The target is a bacterial addiction module toxin of the RelE/StbE family: MVKINWTPQSKNDLIAIADFIAQNSVKYARIQVQRIRERVRQLATFPNSGRIVPELNIPRIREVILGNYRIIYITATDERIDILTIHHSAKLLDI

The starting binder is a nanobody of 124 residues: DVQLVESGGGLVQPGGSLRLSCAASGFIFILKGMGWFRQAPGKEREFIGAISVLSGNTYYAVSEKGRFTISRDNSKNTLYLQMNSLRPEDTAVYYCAAGRGSNVESRRGNYDYWGQGTLVTVSS

In silico complex, binder last:
């Protein structure tokens, strides 16, 4: 199994997602964060299971789709992946 | 080490146009949300607009809507601000900034890296 490293940006993305959802439901925010974390955990066993990000077309930079979220990661070494960002396909604005 | 370098500032007449550039290095550019801010003398730094990762979805401050266009060229690691119909009140130092996350954000506290700024003067 490979190690999973959460970059500062990906941690900030997860916090922003949780905070946005929690405005209406703290419970649902926890559920969504858990779904994201679990999907990321599965990459430890299957690091190449994500597709190549079509906008980048770089073989080591891959994504998995979870609902409206694109979880973008890099196979940084043979033994580690780095979660680069979590992008919501619709705008998320904290204004 | 992250670097953001703005350029393209200068003196322009009212009603004129100017394109600012922000050259970025030290990170994967397409995976970073980017913003433009400005600071007039004696005022606080003001949000102009932002562009999201990948798709380039944009958001603008209401006061700047329709005059300014943010774009990015991911092949050149460059962020752009096209400014049209410039007014004397647009005189400021313009800063590009790299966000802490993928969202388009209006608050300066959500941007971790800043350029040195480029001066735009709108005067007859």
């Amino acid at each position: 199994m490979v190690k999973i490293n959460w970059t500062p940006q990906s941690k900030n993305d997860l916090i922003a997602i949780a905070d946005f959802i929690a405005q209406n439901s703290v419970k649902y925010a926890r559920i969504q964060v858990q779904r994201i974390r679990e999907r990321v955990r599965q990459l430890a066993t299957f690091p190449n299971s994500g597709r190549i990000v079509p906008e980048l077309n770089i073989p080591r930079i891959r994504e998995v789709i979870l609902g409206n979220y694109r979880i973008i990661y890099i196979t940084a070494t043979d033994e580690r992946i780095d979660i680069l960002t979590i992008h919501h396909s619709a705008k998320l604005l904290d204004i | 080490d992250v670097q953001l370098v703005e350029s393209g500032g200068g003196l322009v007449q009212p009603g004129g146009s100017l394109r600012l550039s922000c050259a970025a290095s030290g990170f994967i550019f397409i995976l970073k949300g980017m913003g433009w801010f400005r600071q007039a003398p004696g005022k606080e730094r003001e949000f102009i607009g932002a562009i999201s990762v990948l798709s380039g979805n944009t958001y603008y401050a209401v006061s700047e809507k329709g005059r300014f266009t943010i774009s990015r060229d991911n092949s050149k690691n460059t962020l752009y601000l096209q400014m049209n119909s410039l007014r004397p009140e647009d005189t400021a130092v313009y800063y590009c900034a790299a966000g802490r996350g993928s969202n388009v954000e209006s608050r300066r506290g959500n941007y971790d890296y800043w350029g040195q700024g480029t001066l735009v003067t709108v005067s007859s």

The site spans a target helix bearing Gln9, Asn12 and Asp13, strands bearing Ile72, Leu84 and His87, a loop at Glu55 and Leu56, and the tail ending in Asp94 and Ile95. The binder's CDR1 rests on the hydrophobic patch of target Leu56, Ile72 and Leu84, CDR2 lies against target Glu55 and His87, and CDR3 hydrogen-bonds to the helix and reaches the tail.

All structures and changes in binding described here are predicted, not measured. Numbering is sequential along each chain, without an antibody scheme, and residues belong to the binder unless marked as the target's. Each round edits the parent, the best design so far.

## Round 1: Asn103Ile

Is predicted binding to the target lower or higher after Asn103Ile? Neither; it is essentially the same, and the parent stays. In CDR3, Asn103 only grazes target Leu92, whereas isoleucine packs against target Ala16. Leu54 also gains target Arg70 while Glu105 leaves target Asp94, with no evident net benefit.

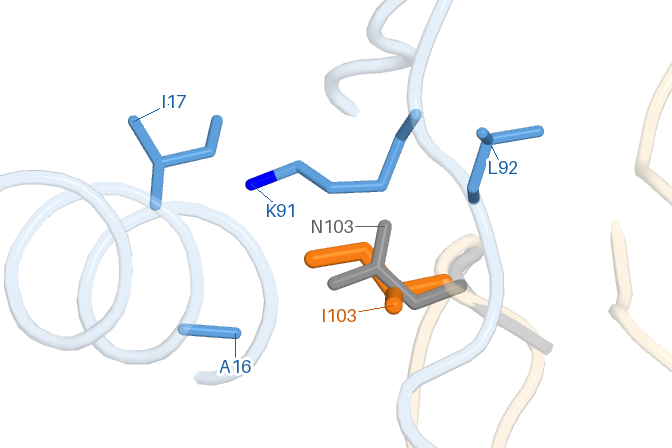
Asn103Ile, with the old side chain gray, the new one orange, and target Ala16, Ile17, Lys91 and Leu92 blue. These views use one predicted model apiece and draw its polar contacts as dashes; only those that persist from model to model count as bonds in the text.

## Round 2: Asn103Asp

Is the Asn103Asp variant a weaker or stronger partner for the target? Far weaker, by prediction, and it is dropped. Asparagine has little contact to lose, yet the aspartate variant cannot be placed reliably. One possible reason is that its negative charge suits a site containing target Asp13 and Asp94 poorly.

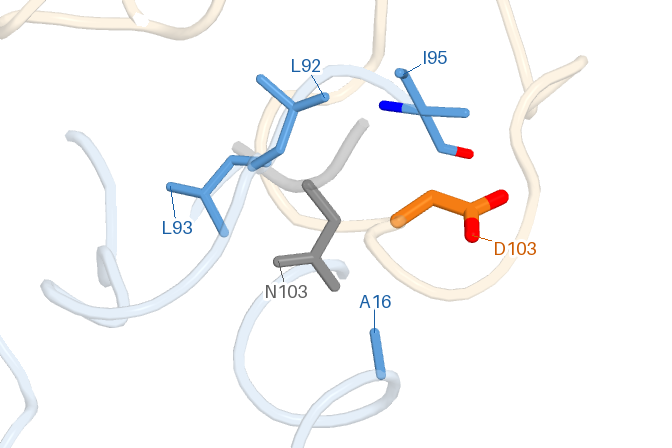
Asn103Asp beside target Ala16, Leu92, Leu93 and Ile95.

## Round 3: Leu54Lys

Imagine a binder that differs from the parent only by Leu54Lys. How would its affinity compare? Lower affinity is predicted, so the parent stands. Leu54 in CDR2 lies against target Glu55 and Ile72, while the lysine variant has no dependable placement. A positive charge may be unwelcome near target Ile72 and Arg70, despite the neighbouring glutamate.

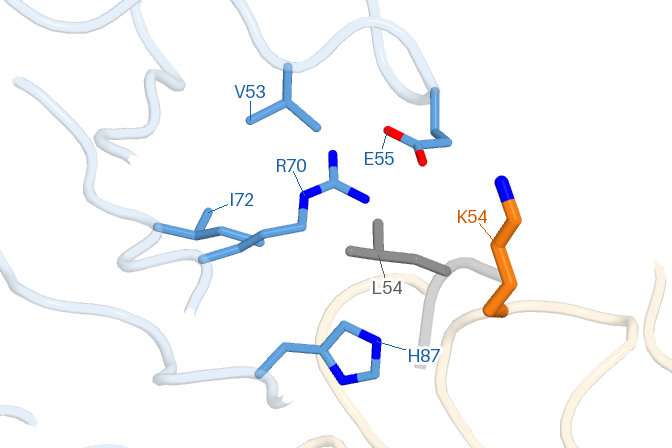
Leu54Lys laid onto the parent's pose, with target Val53, Glu55, Arg70, Ile72 and His87.

## Round 4: Leu54Tyr and Asn103Tyr

Do Leu54Tyr and Asn103Tyr together reduce how well the binder holds the target? No, the predicted hold becomes firmer, and both edits enter the parent.

Tyr54 keeps target Glu55 and trades target Ile72 for Arg70 and His87. Tyr103 packs against target Asp13 and Leu93, where asparagine made only a glancing contact. Elsewhere, Leu31 gains target Thr85 and Glu105 leaves target Asp94. Broad rings with polar tips plausibly suit these mixed surfaces, but neither edit can be credited alone.

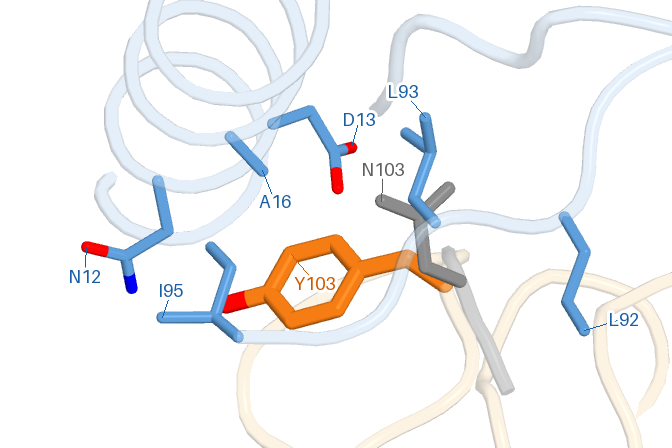
Asn103Tyr among target Asn12, Asp13, Ala16, Leu92, Leu93 and Ile95.

## Round 5: Val53Ile and Tyr59Val

Is binding lower or higher after Val53Ile and Tyr59Val? Much lower, in the prediction, and neither is kept. In the parent's CDR2, Val53 rests on target His87 and Tyr59 brushes target Leu92 and Asp94. The variant yields no trustworthy arrangement, so crowding at 53 and lost reach at 59 remain guesses.

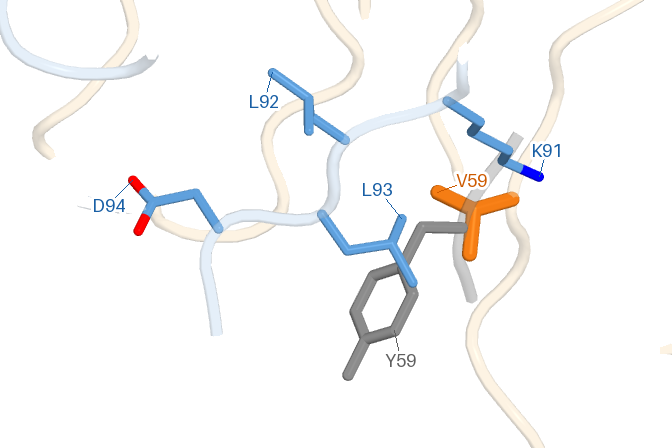
Tyr59Val beside target Lys91, Leu92, Leu93 and Asp94.

## Round 6: Val53Gly

Is the Val53Gly variant a weaker or stronger partner? Apparently neither, as computed, so valine stays. Glycine gives up most of the packing against target His87, and Ser55 gains a hydrogen bond to that histidine. Meanwhile, Ser102 loses its bond to the backbone of target Ile86. The gain and losses may cancel.

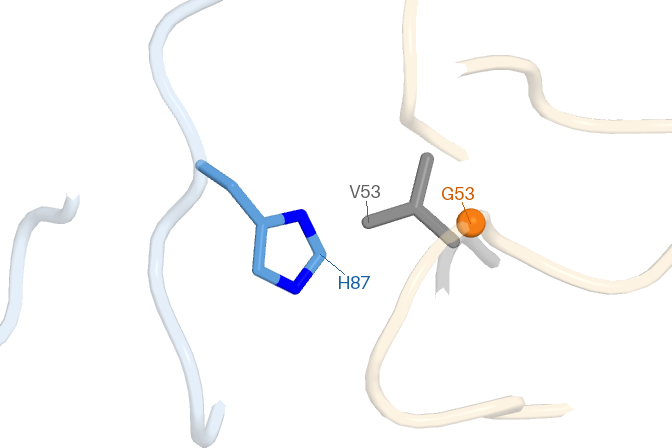
Val53Gly next to target His87.

## Round 7: Glu105Ser

Suppose the only change to the parent is Glu105Ser. How would affinity compare? It is predicted to be higher, and the edit is carried forward.

This CDR3 glutamate only skims target Ile95, and serine likewise skims target Asp94 and Ile95. However, Val104 gains a backbone-to-backbone hydrogen bond with target Ile95, while Tyr103 loses its packing against target Asp13. Removing a negative charge may let the loop settle along the acidic end of the tail.

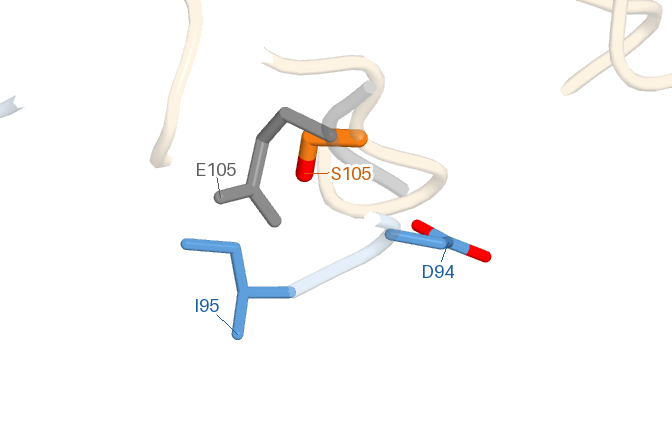
Glu105Ser beside target Asp94 and Ile95.

## Round 8: Leu31Ile

Does Leu31Ile loosen the binder's hold on the target? Yes, the modelled hold is reduced, and the parent is unchanged. Both residues at this CDR1 position bond through their backbone to target Gln9 and pack against target Leu84 and Thr85, but only leucine reaches target Ile72. Losing that hydrophobic contact may be the cost, although Tyr103 also shifts from target Ile95 toward Asp13, Ile17 and Ile86.

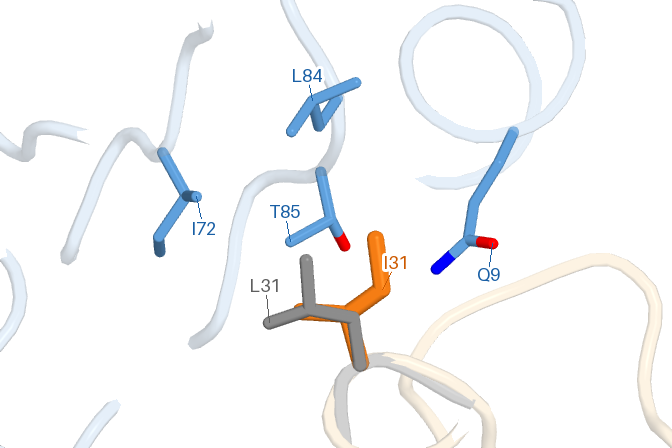
Leu31Ile with target Gln9, Ile72, Leu84 and Thr85.

## Round 9: Val53Gly

With Ser105 in the parent, is binding lower or higher after Val53Gly? Higher, by prediction, and this variant becomes the parent.

Valine's packing against target His87 gives way to hydrogen bonds from the Gly53 backbone and Ser55. Tyr54 gains target Ile72 and Asn57 gains target Lys91, while Tyr59 and Tyr103 lose some packing along the tail. Removing the side chain may let CDR2 sit closer. The same edit is neutral in round 6, so its value appears to depend on position 105.

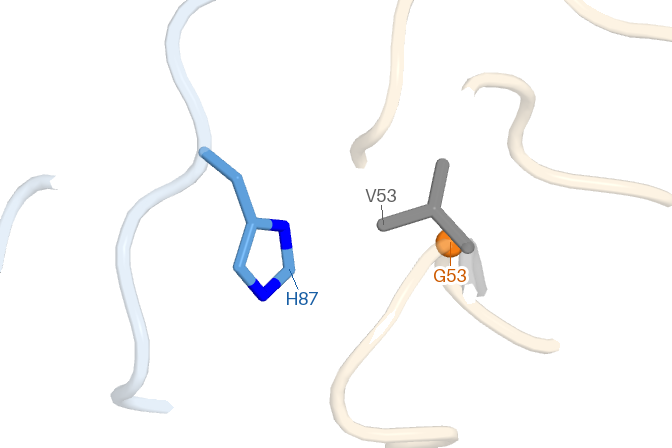
Val53Gly beside target His87.

## Round 10: Leu31Ile

On the parent carrying Gly53, is the Leu31Ile variant a weaker or stronger partner? Stronger, the prediction suggests, and the edit is kept.

Isoleucine retains the backbone bond to target Gln9 and the contacts with target Leu84 and Thr85, and adds packing against that glutamine. Ser102 gains a hydrogen bond to target His87, while Tyr59 loses target Lys91. Unlike in round 8, Leu31 has no packing with target Ile72 to give up, and Tyr54 covers that residue, which may explain the reversal.

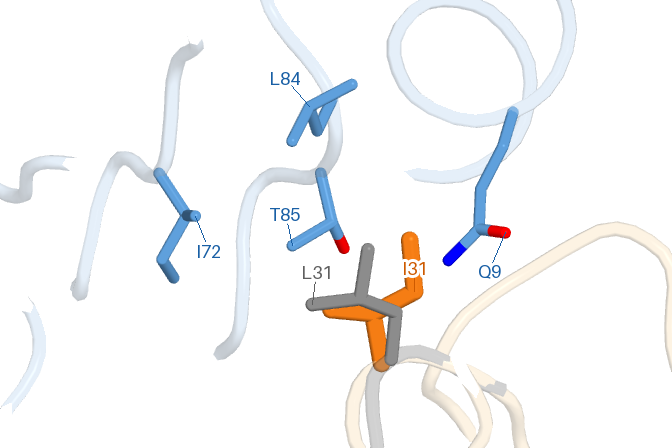
Leu31Ile among target Gln9, Ile72, Leu84 and Thr85.

## Round 11: Gly101Pro and Arg107Pro

Picture the parent with just Gly101Pro and Arg107Pro added. How would its affinity compare? Far lower affinity is expected, and both edits are discarded.

In the parent's CDR3, Gly101 lightly touches target Gln9 and Asp13, and Arg107 forms a salt bridge with target Asp94 and a hydrogen bond to the backbone of target Ile95. The variant has no reliable placement. Proline cannot replace arginine's bonds and restricts the backbone, so either edit could be responsible.

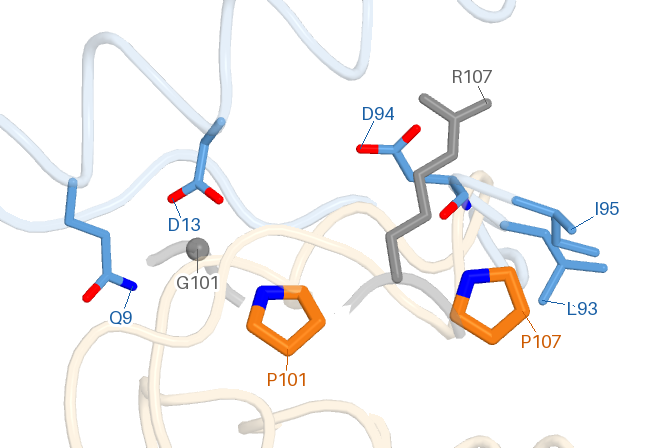
Gly101Pro and Arg107Pro laid onto the parent's pose, with target Gln9, Asp13, Leu93, Asp94 and Ile95.

## Round 12: Ser52Asp and Gly101Ala

Do Ser52Asp and Gly101Ala reduce the binder's hold? Yes, the predicted hold falls sharply, and the parent remains.

In CDR2, Asp52 presses against target His87, which serine only grazes. Ala101, like glycine, just brushes the target helix. Tyr59 loses target Ile95 and Tyr103 loses target Asp94. These shifts hardly explain so large a drop; a partly buried charge at 52 or lost flexibility at 101 could contribute.

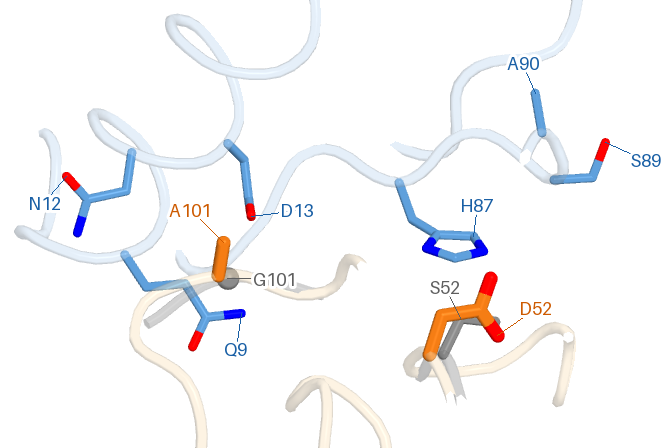
Ser52Asp and Gly101Ala with target Gln9, Asn12, Asp13, His87, Ser89 and Ala90.

## Round 13: Ser55Gly and Val104Thr

Is binding lower or higher after Ser55Gly and Val104Thr? Lower, as modelled, so neither is retained.

Both position 55 and Gly53 lose their hydrogen bonds to target His87. Thr104 keeps valine's backbone bond with target Asp94 but swaps packing against target Leu92 for a hydrogen bond to its backbone. The lost histidine bonds are a plausible cause, though the edits are not separated.

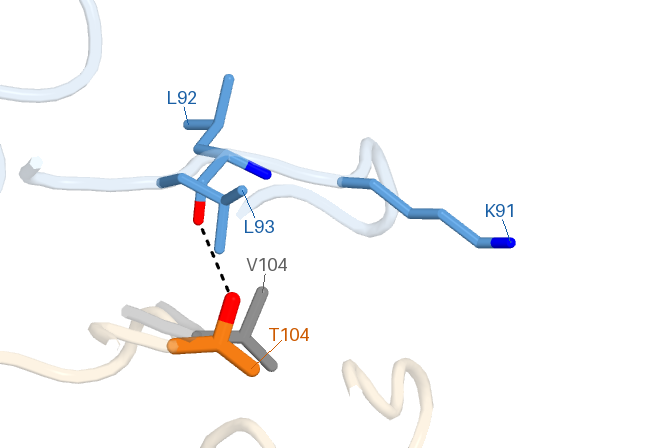
Val104Thr beside target Lys91, Leu92 and Leu93.

## Round 14: Tyr59Leu

Is the Tyr59Leu variant a weaker or stronger partner? Weaker, it appears from the prediction, so tyrosine stays. Tyr59 lies against target Ile95, whereas leucine meets target Asp94, probably a poorer match for a nonpolar side chain. Asn57 loses its bond to the backbone of target Ser89, and Tyr103 leaves target Asp13 and Asp94. New CDR3 contacts along the tail apparently do not compensate.

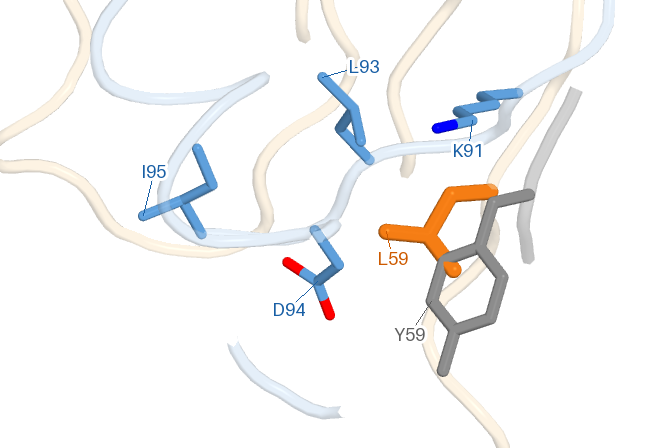
Tyr59Leu with target Lys91, Leu93, Asp94 and Ile95.

## Round 15: Ser55Arg

Imagine the parent altered only by Ser55Arg. How would its affinity compare? The computed affinity is lower, and the edit is set aside. Serine hydrogen-bonds to target His87, while arginine finds no lasting contact, and Gly53 loses its bond to the histidine too. CDR3 gains bonds, including a salt bridge from Arg100 to target Asp94, but the small hydroxyl's fit seems to matter more.

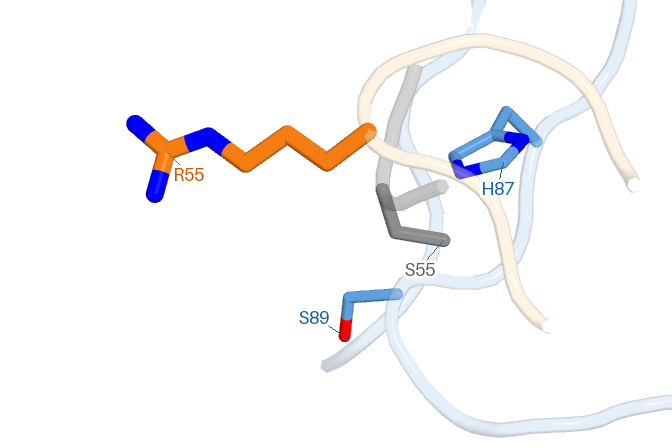
Ser55Arg beside target His87 and Ser89.

## Round 16: Ser105Met

Does Ser105Met reduce how well the binder holds on? No, the predicted hold is about the same, and serine stays. Both side chains merely brush target Asp94. Lys32 and Asn57 gain contacts, while Tyr59 loses target Ile95 and Arg107 its salt bridge. Together with round 7, this suggests that avoiding negative charge matters more here than size.

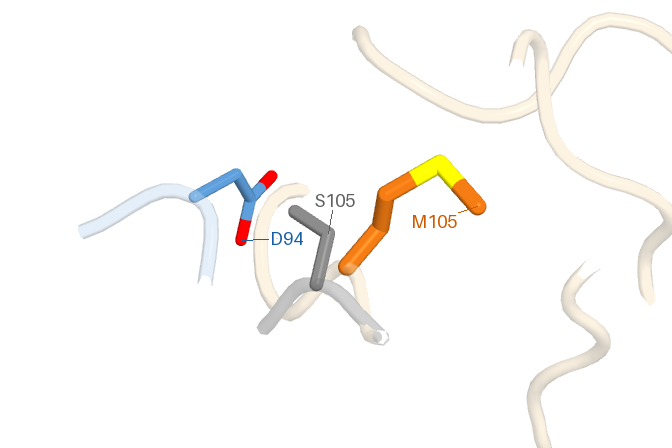
Ser105Met next to target Asp94.

## What the target wants

The best design overall comes from round 10 and carries Leu31Ile, Val53Gly, Leu54Tyr, Asn103Tyr and Glu105Ser. Its modelled interface is confident, and its predicted binding is far better than the starting binder's.

Its sequence is: DVQLVESGGGLVQPGGSLRLSCAASGFIFIIKGMGWFRQAPGKEREFIGAISGYSGNTYYAVSEKGRFTISRDNSKNTLYLQMNSLRPEDTAVYYCAAGRGSYVSSRRGNYDYWGQGTLVTVSS

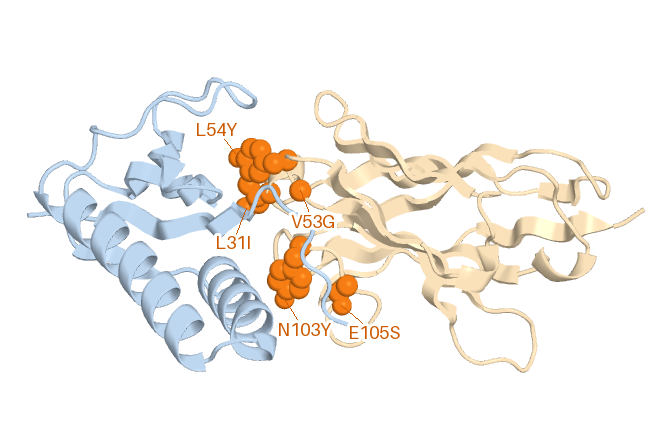
The final complex, with the target pale blue, the binder pale orange, and side chains that differ from the start as orange spheres.

In CDR1, the predictions favor hydrophobic side chains, with Ile28 and Ile30 against target Leu56 and Ile31 against target Leu84 and Thr85. Isoleucine beats leucine at 31 only in the parent carrying Gly53. Around target His87, they favor glycine at 53 once Ser105 is present, and a small hydrogen-bonding serine at 55. Tyrosines at 54 and 103 are favored as a pair, and tyrosine at 59 covers target Ile95.

In CDR3, Arg100 and Ser102 hydrogen-bond to the target helix, while the Val104 backbone and the positive Arg107 engage the tail, with an uncharged residue preferred at 105.

The predictions disfavor acidic residues at 103 and 105, lysine at 54, arginine at 55 and leucine at 59. Paired edits that replace Gly101 also fare very poorly, though the glycine's own share is unresolved. Because preferences at 31 and 53 shift with the rest of the binder, an edit is worth retesting when its parent changes.